# Reading a nanobody interface on ornithine acetyltransferase

The surface this nanobody covers is built from a helix and its neighbouring loops, with a little more helix and strand at the edges. Much of it is nonpolar, with exposed glycines that let a partner approach the backbone closely. It belongs to a bacterial bifunctional ornithine acetyltransferase/N-acetylglutamate synthase, and the sequence here may be just one domain. All structures and outcomes below come from computer prediction, with no laboratory measurement behind them.

Target sequence: GATKLISVNVSGAKSISDARKIGKTIVSSNLVKSAIFGEDANFGRIITAIGYSGCEIDPKCTYVQLNQIPVVDKGMAVLFDEQAMSNTLTHEHVTIDVQLGLGNAAATAYGCDLSYDYVRINGSYRT

Starting nanobody: EVQLVESGGGVVQPGGSLRLSCVASRITFGLDYMAWYRQTPGNQRDWLATIIILGFLFYADSVKGRFTVSRDNAKNTVYLQMNSLRPEDTALYYCRDGLNNYWGQGTLVTVSS

Modelled complex:
Amino acid sequence: GATKLISVNVSGAKSISDARKIGKTIVSSNLVKSAIFGEDANFGRIITAIGYSGCEIDPKCTYVQLNQIPVVDKGMAVLFDEQAMSNTLTHEHVTIDVQLGLGNAAATAYGCDLSYDYVRINGSYRT
Amino acid sequence: EVQLVESGGGVVQPGGSLRLSCVASRITFGLDYMAWYRQTPGNQRDWLATIIILGFLFYADSVKGRFTVSRDNAKNTVYLQMNSLRPEDTALYYCRDGLNNYWGQGTLVTVSS
Repeated sequence: GATKLISVNVSGAKSISDARKIGKTIVSSNLVKSAIFGEDANFGRIITAIGYSGCEIDPKCTYVQLNQIPVVDKGMAVLFDEQAMSNTLTHEHVTIDVQLGLGNAAATAYGCDLSYDYVRINGSYRT
Repeated sequence: EVQLVESGGGVVQPGGSLRLSCVASRITFGLDYMAWYRQTPGNQRDWLATIIILGFLFYADSVKGRFTVSRDNAKNTVYLQMNSLRPEDTALYYCRDGLNNYWGQGTLVTVSS
């Protein structure tokens, strides 16, 4: 069975379809899942998964948090407390927040590390 | 067989420049997530720069403005351009494939007068 729940919140997309695709690509990525299972703050794999979605992305507008700790701000890596990050990755629920800065569409996708490709997607517009 | 081979290291005076290359061989892949690290004896590897698809570029504060990472997908090569070199930049420099967790064997850079 699954050992961790992965929640991906995508906001600032041009369309709900884009938000859903990006969320699904992140939660379905075996490389992202294996990093999270290994309690590794490998945000580069998260960025790579966003790129593989095929959706329009502007790196200069992209903001990413892992467990509410910023790791990318306006397309630049952010220095973060490594110990605090490691502590959050031991939890059973890991959250990835992606803000694209391209619009106001949003979606949430859920997945599990390594065991099943479980995806539930909710979409909305935010202003 | 997957192999990352760094080259371009050498001896240079302070203030000088070097360009390191990392050639990926014998694999079917893009250079989608590549990084440079360096290591001095007795110390952990220090992250320097990362290049990811779509033009995401990240630099450690210690090298911002002096080092530039770039990629040539046609040559399966990632580069590290190092300018304004300082004696503290002396180290063994490694490239890393962050998707597959492969490391090269390193190329030595010595900055001394």

Residues are numbered sequentially along each chain, without an antibody numbering scheme. In the binder's CDR1, Asp32 and Tyr33 hydrogen-bond to target Tyr52 and Asn42, respectively. CDR2 lays hydrophobic side chains across the helix and loops, while CDR3 reaches target Leu31, Arg45 and Thr48.

Every mutation is in the binder. Each trial is compared with the parent sequence, meaning the best design so far.

## Trial 1: Leu54Phe

What happens when an aromatic ring replaces this CDR2 leucine?

Prediction: The mutation is harmful. Leu54 packs against target Gly51 and Ile57, whereas phenylalanine keeps only Gly51. Binder Ile53 also loses its contact with that glycine, suggesting that the ring disturbs the loop's fit.

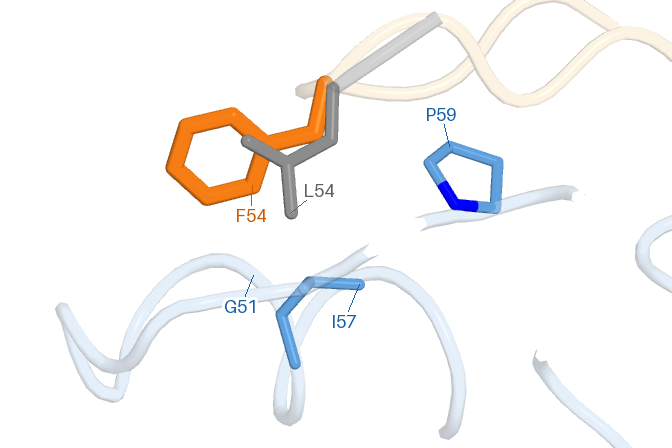
Leu54Phe beside target Gly51, Ile57 and Pro59, with the old side chain gray, the new one orange and target residues blue. The close-ups each come from a single predicted structure, whose polar contacts are dashed; the discussion ignores those that don't recur across predictions.

## Trial 2: Leu54Gly/Leu99Ile

How does the binder fare with no side chain at 54 and a differently branched one at 99?

Prediction: It is expected to bind better. Gly54 only grazes target Gly51 and Ile57, where leucine packed, along with Pro59. In CDR3, Ile99 keeps target Leu31 but gives up the packing on Thr48 and the backbone hydrogen bond to Arg45. These losses do not explain the gain, though glycine may let CDR2 turn more easily. Neither mutation can be credited alone, and both enter the parent sequence.

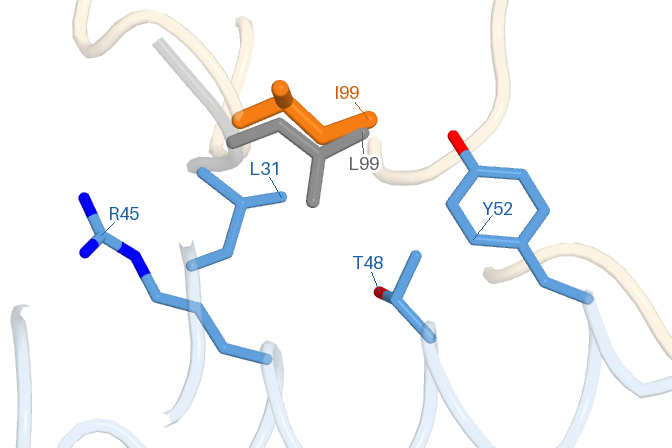
Leu99Ile with target Leu31, Arg45, Thr48 and Tyr52.

## Trial 3: Phe58Leu

Can leucine stand in for this CDR2 phenylalanine?

Prediction: The variant comes out far behind. Phe58 spreads over target Val72, Gly75, Met76 and Ala77, but leucine reaches only Met76. A new contact between binder Lys64 and that methionine does not compensate. The patch seems to need the ring's broad face.

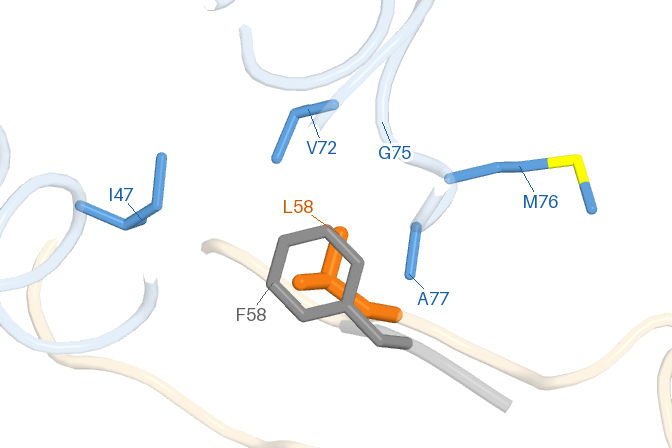
Phe58Leu among target Ile47, Val72, Gly75, Met76 and Ala77.

## Trial 4: Phe58Asn/Ile99Ala

What about a polar amide at 58 and a methyl group at 99?

Prediction: By the model, this variant is much less likely to bind, and it has no reliable pose. Both mutations remove hydrophobic surface, which in the parent sequence covers the target's Met76 patch and Leu31. Their shares of the loss cannot be separated.

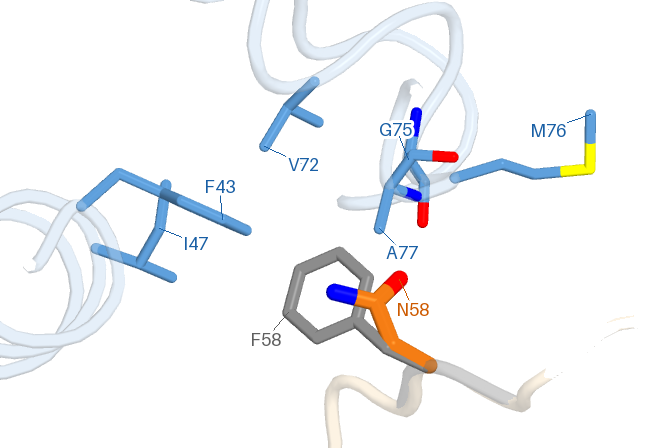
Phe58Asn, laid onto the parent sequence's pose, near target Phe43, Val72, Met76 and Ala77.

## Trial 5: Gly54Phe

How does phenylalanine at 54 compare with glycine?

Prediction: Binding is expected to fall sharply. Glycine sits lightly beside target Gly51, Ile57 and Pro59, and with the ring the model cannot place the binder confidently. As in trial 1, bulk appears to suit this turn poorly.

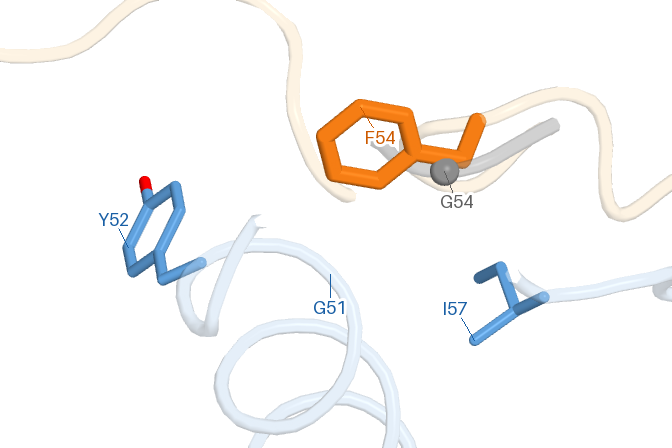
Gly54Phe with target Gly51, Tyr52 and Ile57.

## Trial 6: Gly54Ser/Gly98Ala

What if two glycines each gain a small side chain?

Prediction: The pair is harmful. Ser54 keeps glycine's faint contacts with target Gly51, Ile57 and Pro59. In CDR3, Gly98 brushes target Asn42 and Arg45, while alanine has no consistent partner. Such small contact changes say little about which mutation is responsible.

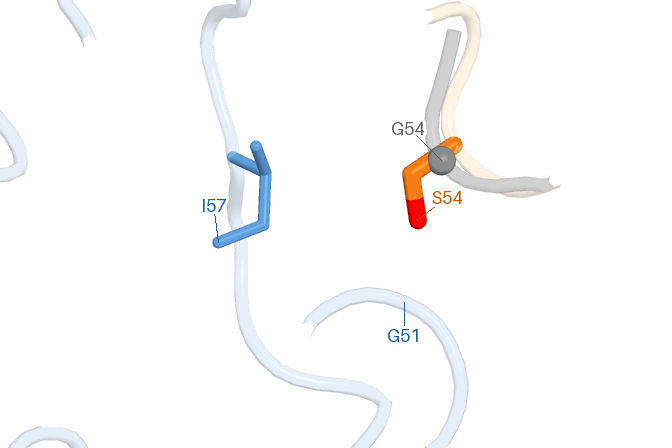
Gly54Ser next to target Gly51 and Ile57.

## Trial 7: Phe56Ile/Leu57His

How do isoleucine and histidine serve at these adjacent CDR2 positions?

Prediction: The variant falls far behind, with no dependable pose. In the parent sequence, Phe56 nestles among target Ile47, Ile50, Ile57, Pro59 and Thr62, while binder Leu57 merely skims target Gly75. Losing the ring is the likelier cause, though histidine may contribute.

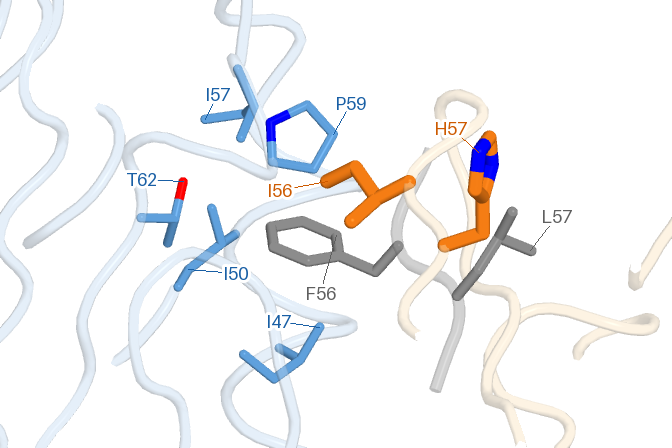
Phe56Ile/Leu57His with target Ile47, Ile50, Ile57, Pro59 and Thr62.

## Trial 8: Phe58Ile

Does isoleucine suit the patch under Phe58?

Prediction: The mutation is very harmful. The ring's packing on target Val72, Gly75, Met76 and Ala77 gives way to an uncertain pose. Isoleucine is strongly hydrophobic, so shape and reach probably matter here too.

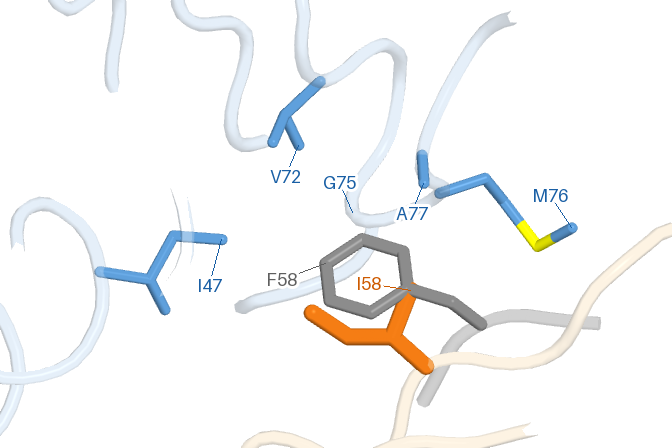
Phe58Ile beside target Ile47, Val72, Gly75, Met76 and Ala77.

## Trial 9: Ile53Val

What does removing one carbon from this CDR2 side chain do?

Prediction: It is harmless, leaving the modelled binding about the same. Valine packs on target Thr48, Gly51 and Tyr52 just as isoleucine does. Both branch at the beta carbon, next to the backbone, which may be what suits this face of the helix. The parent sequence keeps Ile53.

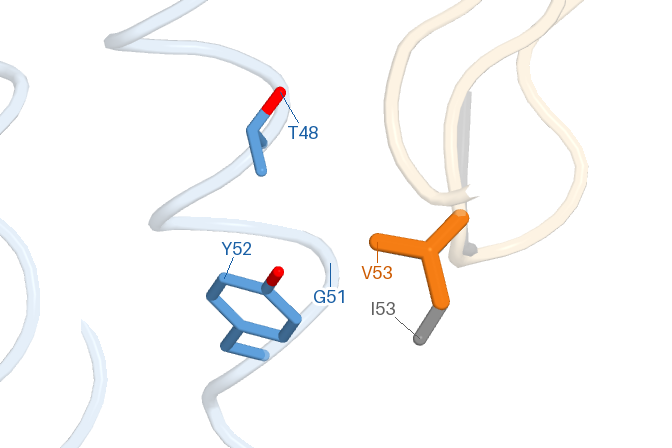
Ile53Val against target Thr48, Gly51 and Tyr52.

## Trial 10: Ile53Leu/Leu57Glu

And if the branch at 53 moves outward while 57 takes a negative charge?

Prediction: This design is expected to bind worse. Leu53 holds target Gly51 and Tyr52 but loses Thr48, while Glu57 brushes target Gly75 as leucine did. That fits a preference for beta branching at 53, although the charge could also be costly.

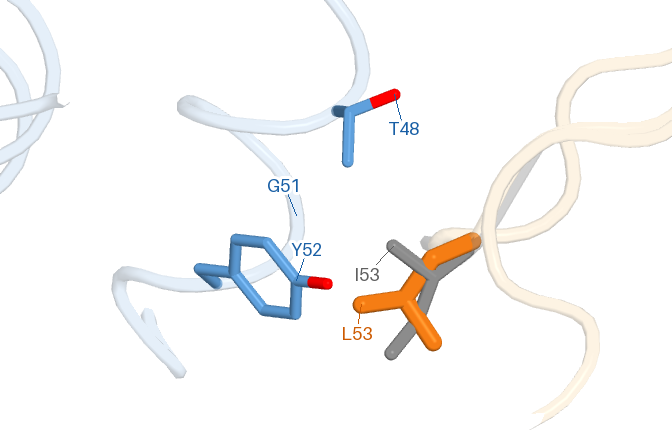
Ile53Leu against target Thr48, Gly51 and Tyr52.

## Trial 11: Tyr33Leu/Phe56Leu

Can leucines replace aromatic residues in both CDR1 and CDR2?

Prediction: Modelled binding is greatly reduced, and no trustworthy pose emerges. Tyr33 packs on target Gly44 and hydrogen-bonds to Asn42, a bond that leucine's side chain cannot make. Leu56 offers less surface than phenylalanine to the hollow around target Ile47 and Pro59. Either change could account for the result.

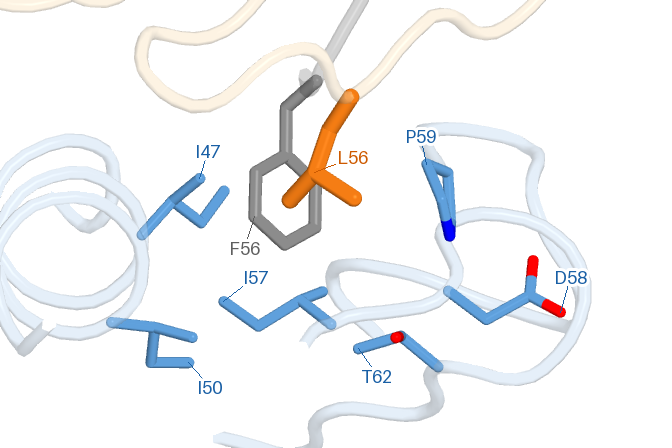
Phe56Leu with target Ile47, Ile50, Ile57, Pro59 and Thr62.

## Trial 12: Tyr33Trp

How does a larger aromatic residue fare at 33?

Prediction: The variant comes out well behind, by a large margin, and its placement is uncertain. Tryptophan lacks tyrosine's hydroxyl and holds its hydrogen-bond donor elsewhere. It may miss target Asn42, crowd Gly44, or both.

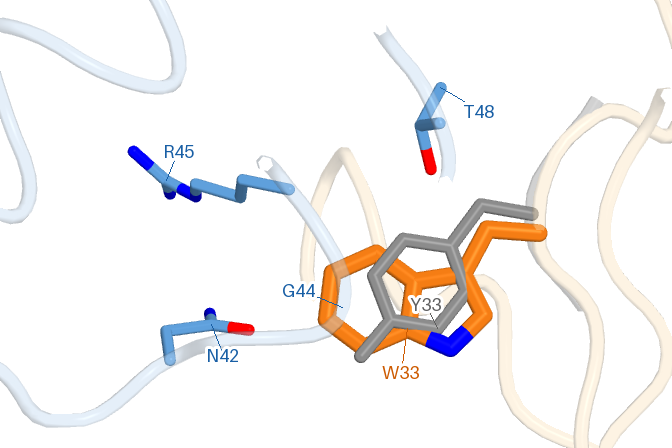
Tyr33Trp near target Asn42, Gly44, Arg45 and Thr48.

## Trial 13: Gly55Lys

What does a long, charged side chain do in the CDR2 turn?

Prediction: The model finds binding much less likely. Gly55 just touches target Pro59, whereas lysine packs on target Ile57, so contacts alone do not explain the drop. The turn may need glycine's backbone freedom, or the charge may sit badly on a nonpolar surface.

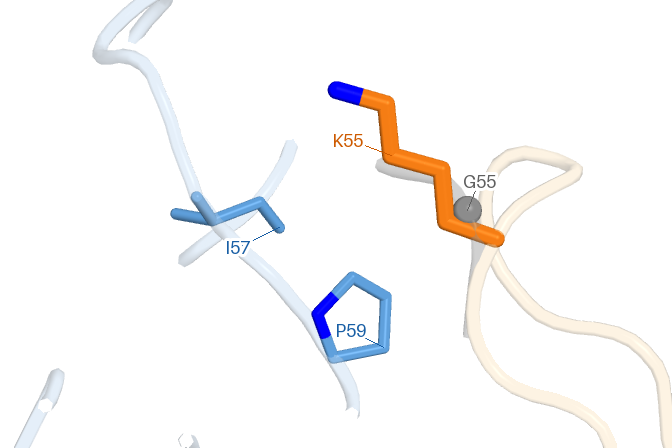
Gly55Lys beside target Ile57 and Pro59.

## Trial 14: Phe58Val

Is a compact hydrophobic residue enough at 58?

Prediction: The mutation is strongly harmful, leaving no convincing pose. Valine is probably too short to span target Val72, Gly75, Met76 and Ala77 as the ring does, in keeping with the leucine and isoleucine results.

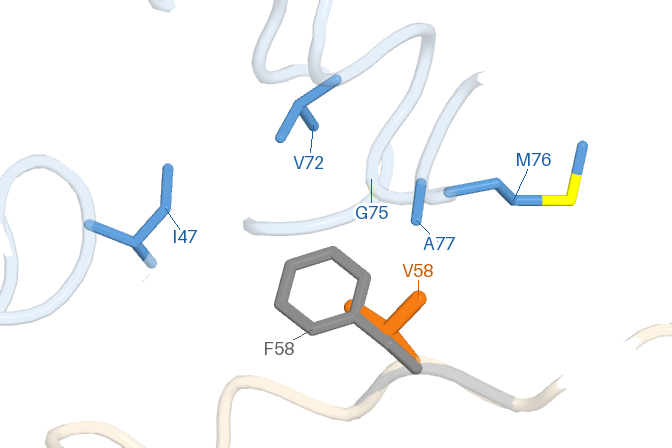
Phe58Val, laid onto the parent sequence's pose, with target Ile47, Val72, Gly75, Met76 and Ala77.

## Trial 15: Gly98Glu

What follows from placing a negative charge in CDR3?

Prediction: The mutation is helpful and joins the parent sequence. Glycine's light contacts with target Asn42 and Arg45 disappear, and glutamate makes no lasting contact of its own, but binder Tyr33 gains packing on Arg45. The benefit may be indirect, through loop shape or longer-range attraction to that arginine. It also shows that position 98 need not be glycine.

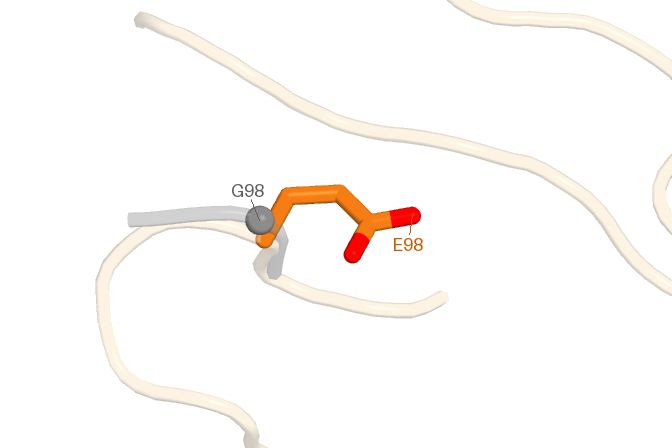
Gly98Glu, with no target residue close enough to be drawn.

## Trial 16: Phe56His/Ile99Met

How do a polar ring at 56 and a flexible chain at 99 perform together?

Prediction: Expected binding drops steeply, and the model settles on no clear pose. Histidine is smaller and more polar than the phenylalanine that packs on target Ile47, Ile57, Pro59 and Thr62. It is a plausible cause, but methionine also replaces the isoleucine resting on target Leu31.

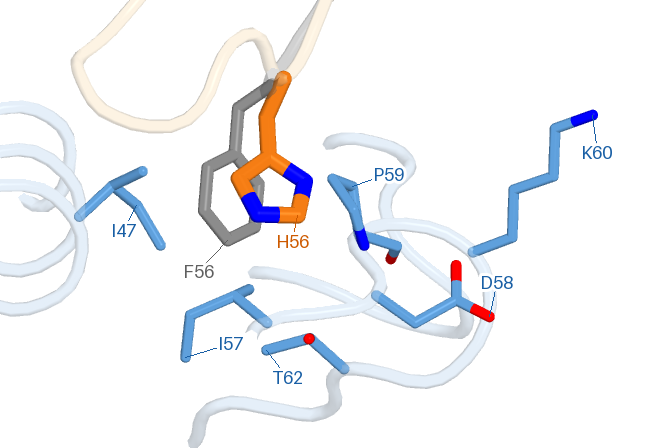
Phe56His, laid onto the parent sequence's pose, near target Ile47, Ile57, Pro59 and Thr62.

## Trial 17: Gly30Ser/Gly54Phe

What happens when phenylalanine at 54 is paired with a serine in CDR1?

Prediction: The design is expected to bind far worse. Position 30 makes no steady contact before or after. Phe54 packs on target Gly51 and Ile57, binder Phe56 gains target Gly75, and binder Phe58 gains target Phe43 and Ile47. However, binder Ile53 loses target Thr48. The ring may shift CDR2 into a poorer arrangement despite the added contacts, though serine's part is unresolved.

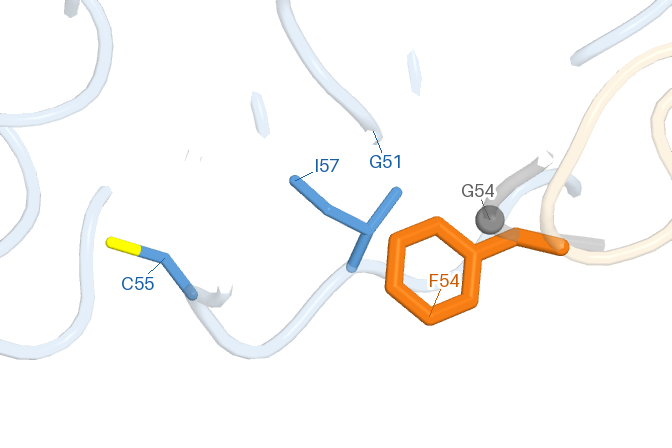
Gly54Phe with target Gly51, Cys55 and Ile57.

## Trial 18: Ile52Phe/Phe58Leu

What if CDR2 gains a ring at 52 and gives one up at 58?

Prediction: The variant comes out behind. Phe52 keeps target Gly44 and Ile47 but loses Thr48. Leu58 keeps target Met76 and Ala77, exchanging Val72 for Phe43. Binder Phe56 gains target Ile50, and binder Lys64 reaches target Met76. The drop is milder than with Phe58Leu alone, but the parent sequence has changed since then, so Phe52 cannot be credited.

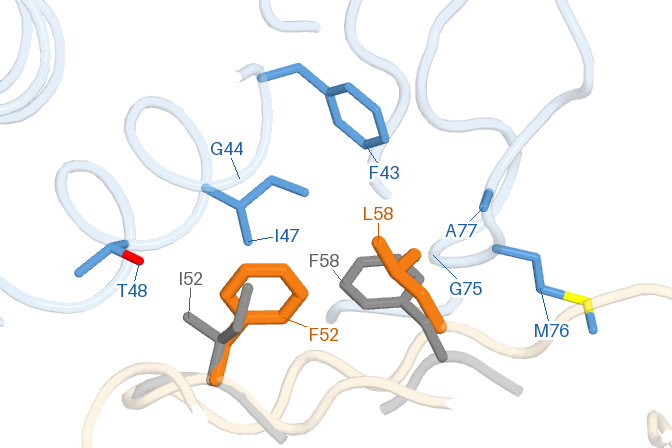
Ile52Phe/Phe58Leu with target Phe43, Gly44, Ile47, Thr48, Met76 and Ala77.

## The best design

The best design carries Leu54Gly/Gly98Glu/Leu99Ile. It is predicted to bind far better than the starting nanobody, with moderate confidence in the modelled interface.

Final sequence: EVQLVESGGGVVQPGGSLRLSCVASRITFGLDYMAWYRQTPGNQRDWLATIIIGGFLFYADSVKGRFTVSRDNAKNTVYLQMNSLRPEDTALYYCRDEINNYWGQGTLVTVSS

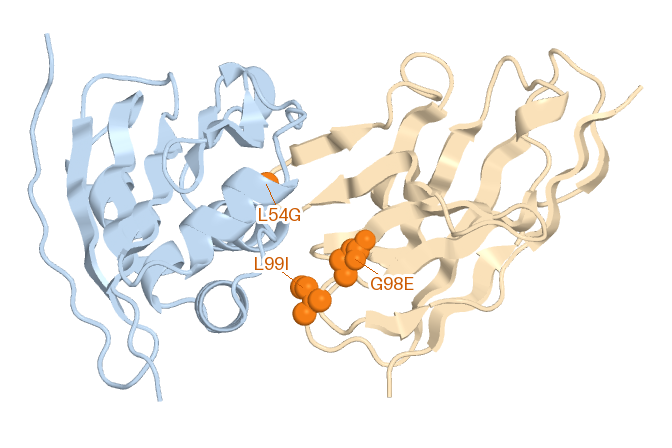
The whole final complex, with the target pale blue, the binder pale orange and side chains that differ from the start as orange spheres.

## What this target wants

The predictions favor an aromatic core in the binder. Phe58 covers target Val72, Met76 and Ala77, and Tyr33 hydrogen-bonds to target Asn42 while packing on Gly44 and Arg45. Phe56 fills the hollow formed by target Ile47, Ile57, Pro59 and Thr62, though it is only tested alongside other mutations.

Along the target helix, they favor beta-branched hydrophobic residues: isoleucine or valine at binder position 53 and, less certainly, isoleucine at 52. Binder Asp32, never varied, keeps its hydrogen bond to target Tyr52. The preferred CDR2 turn has glycines at 54 and 55. In CDR3, the model favors Glu98 despite its lack of direct contact, with Ile99 on target Leu31.

The predictions argue against smaller side chains at binder positions 56 and 58, tryptophan at 33, phenylalanine at 54 and lysine at 55. Extra contacts in the CDR2 turn appear to matter less than keeping the surrounding side chains well seated.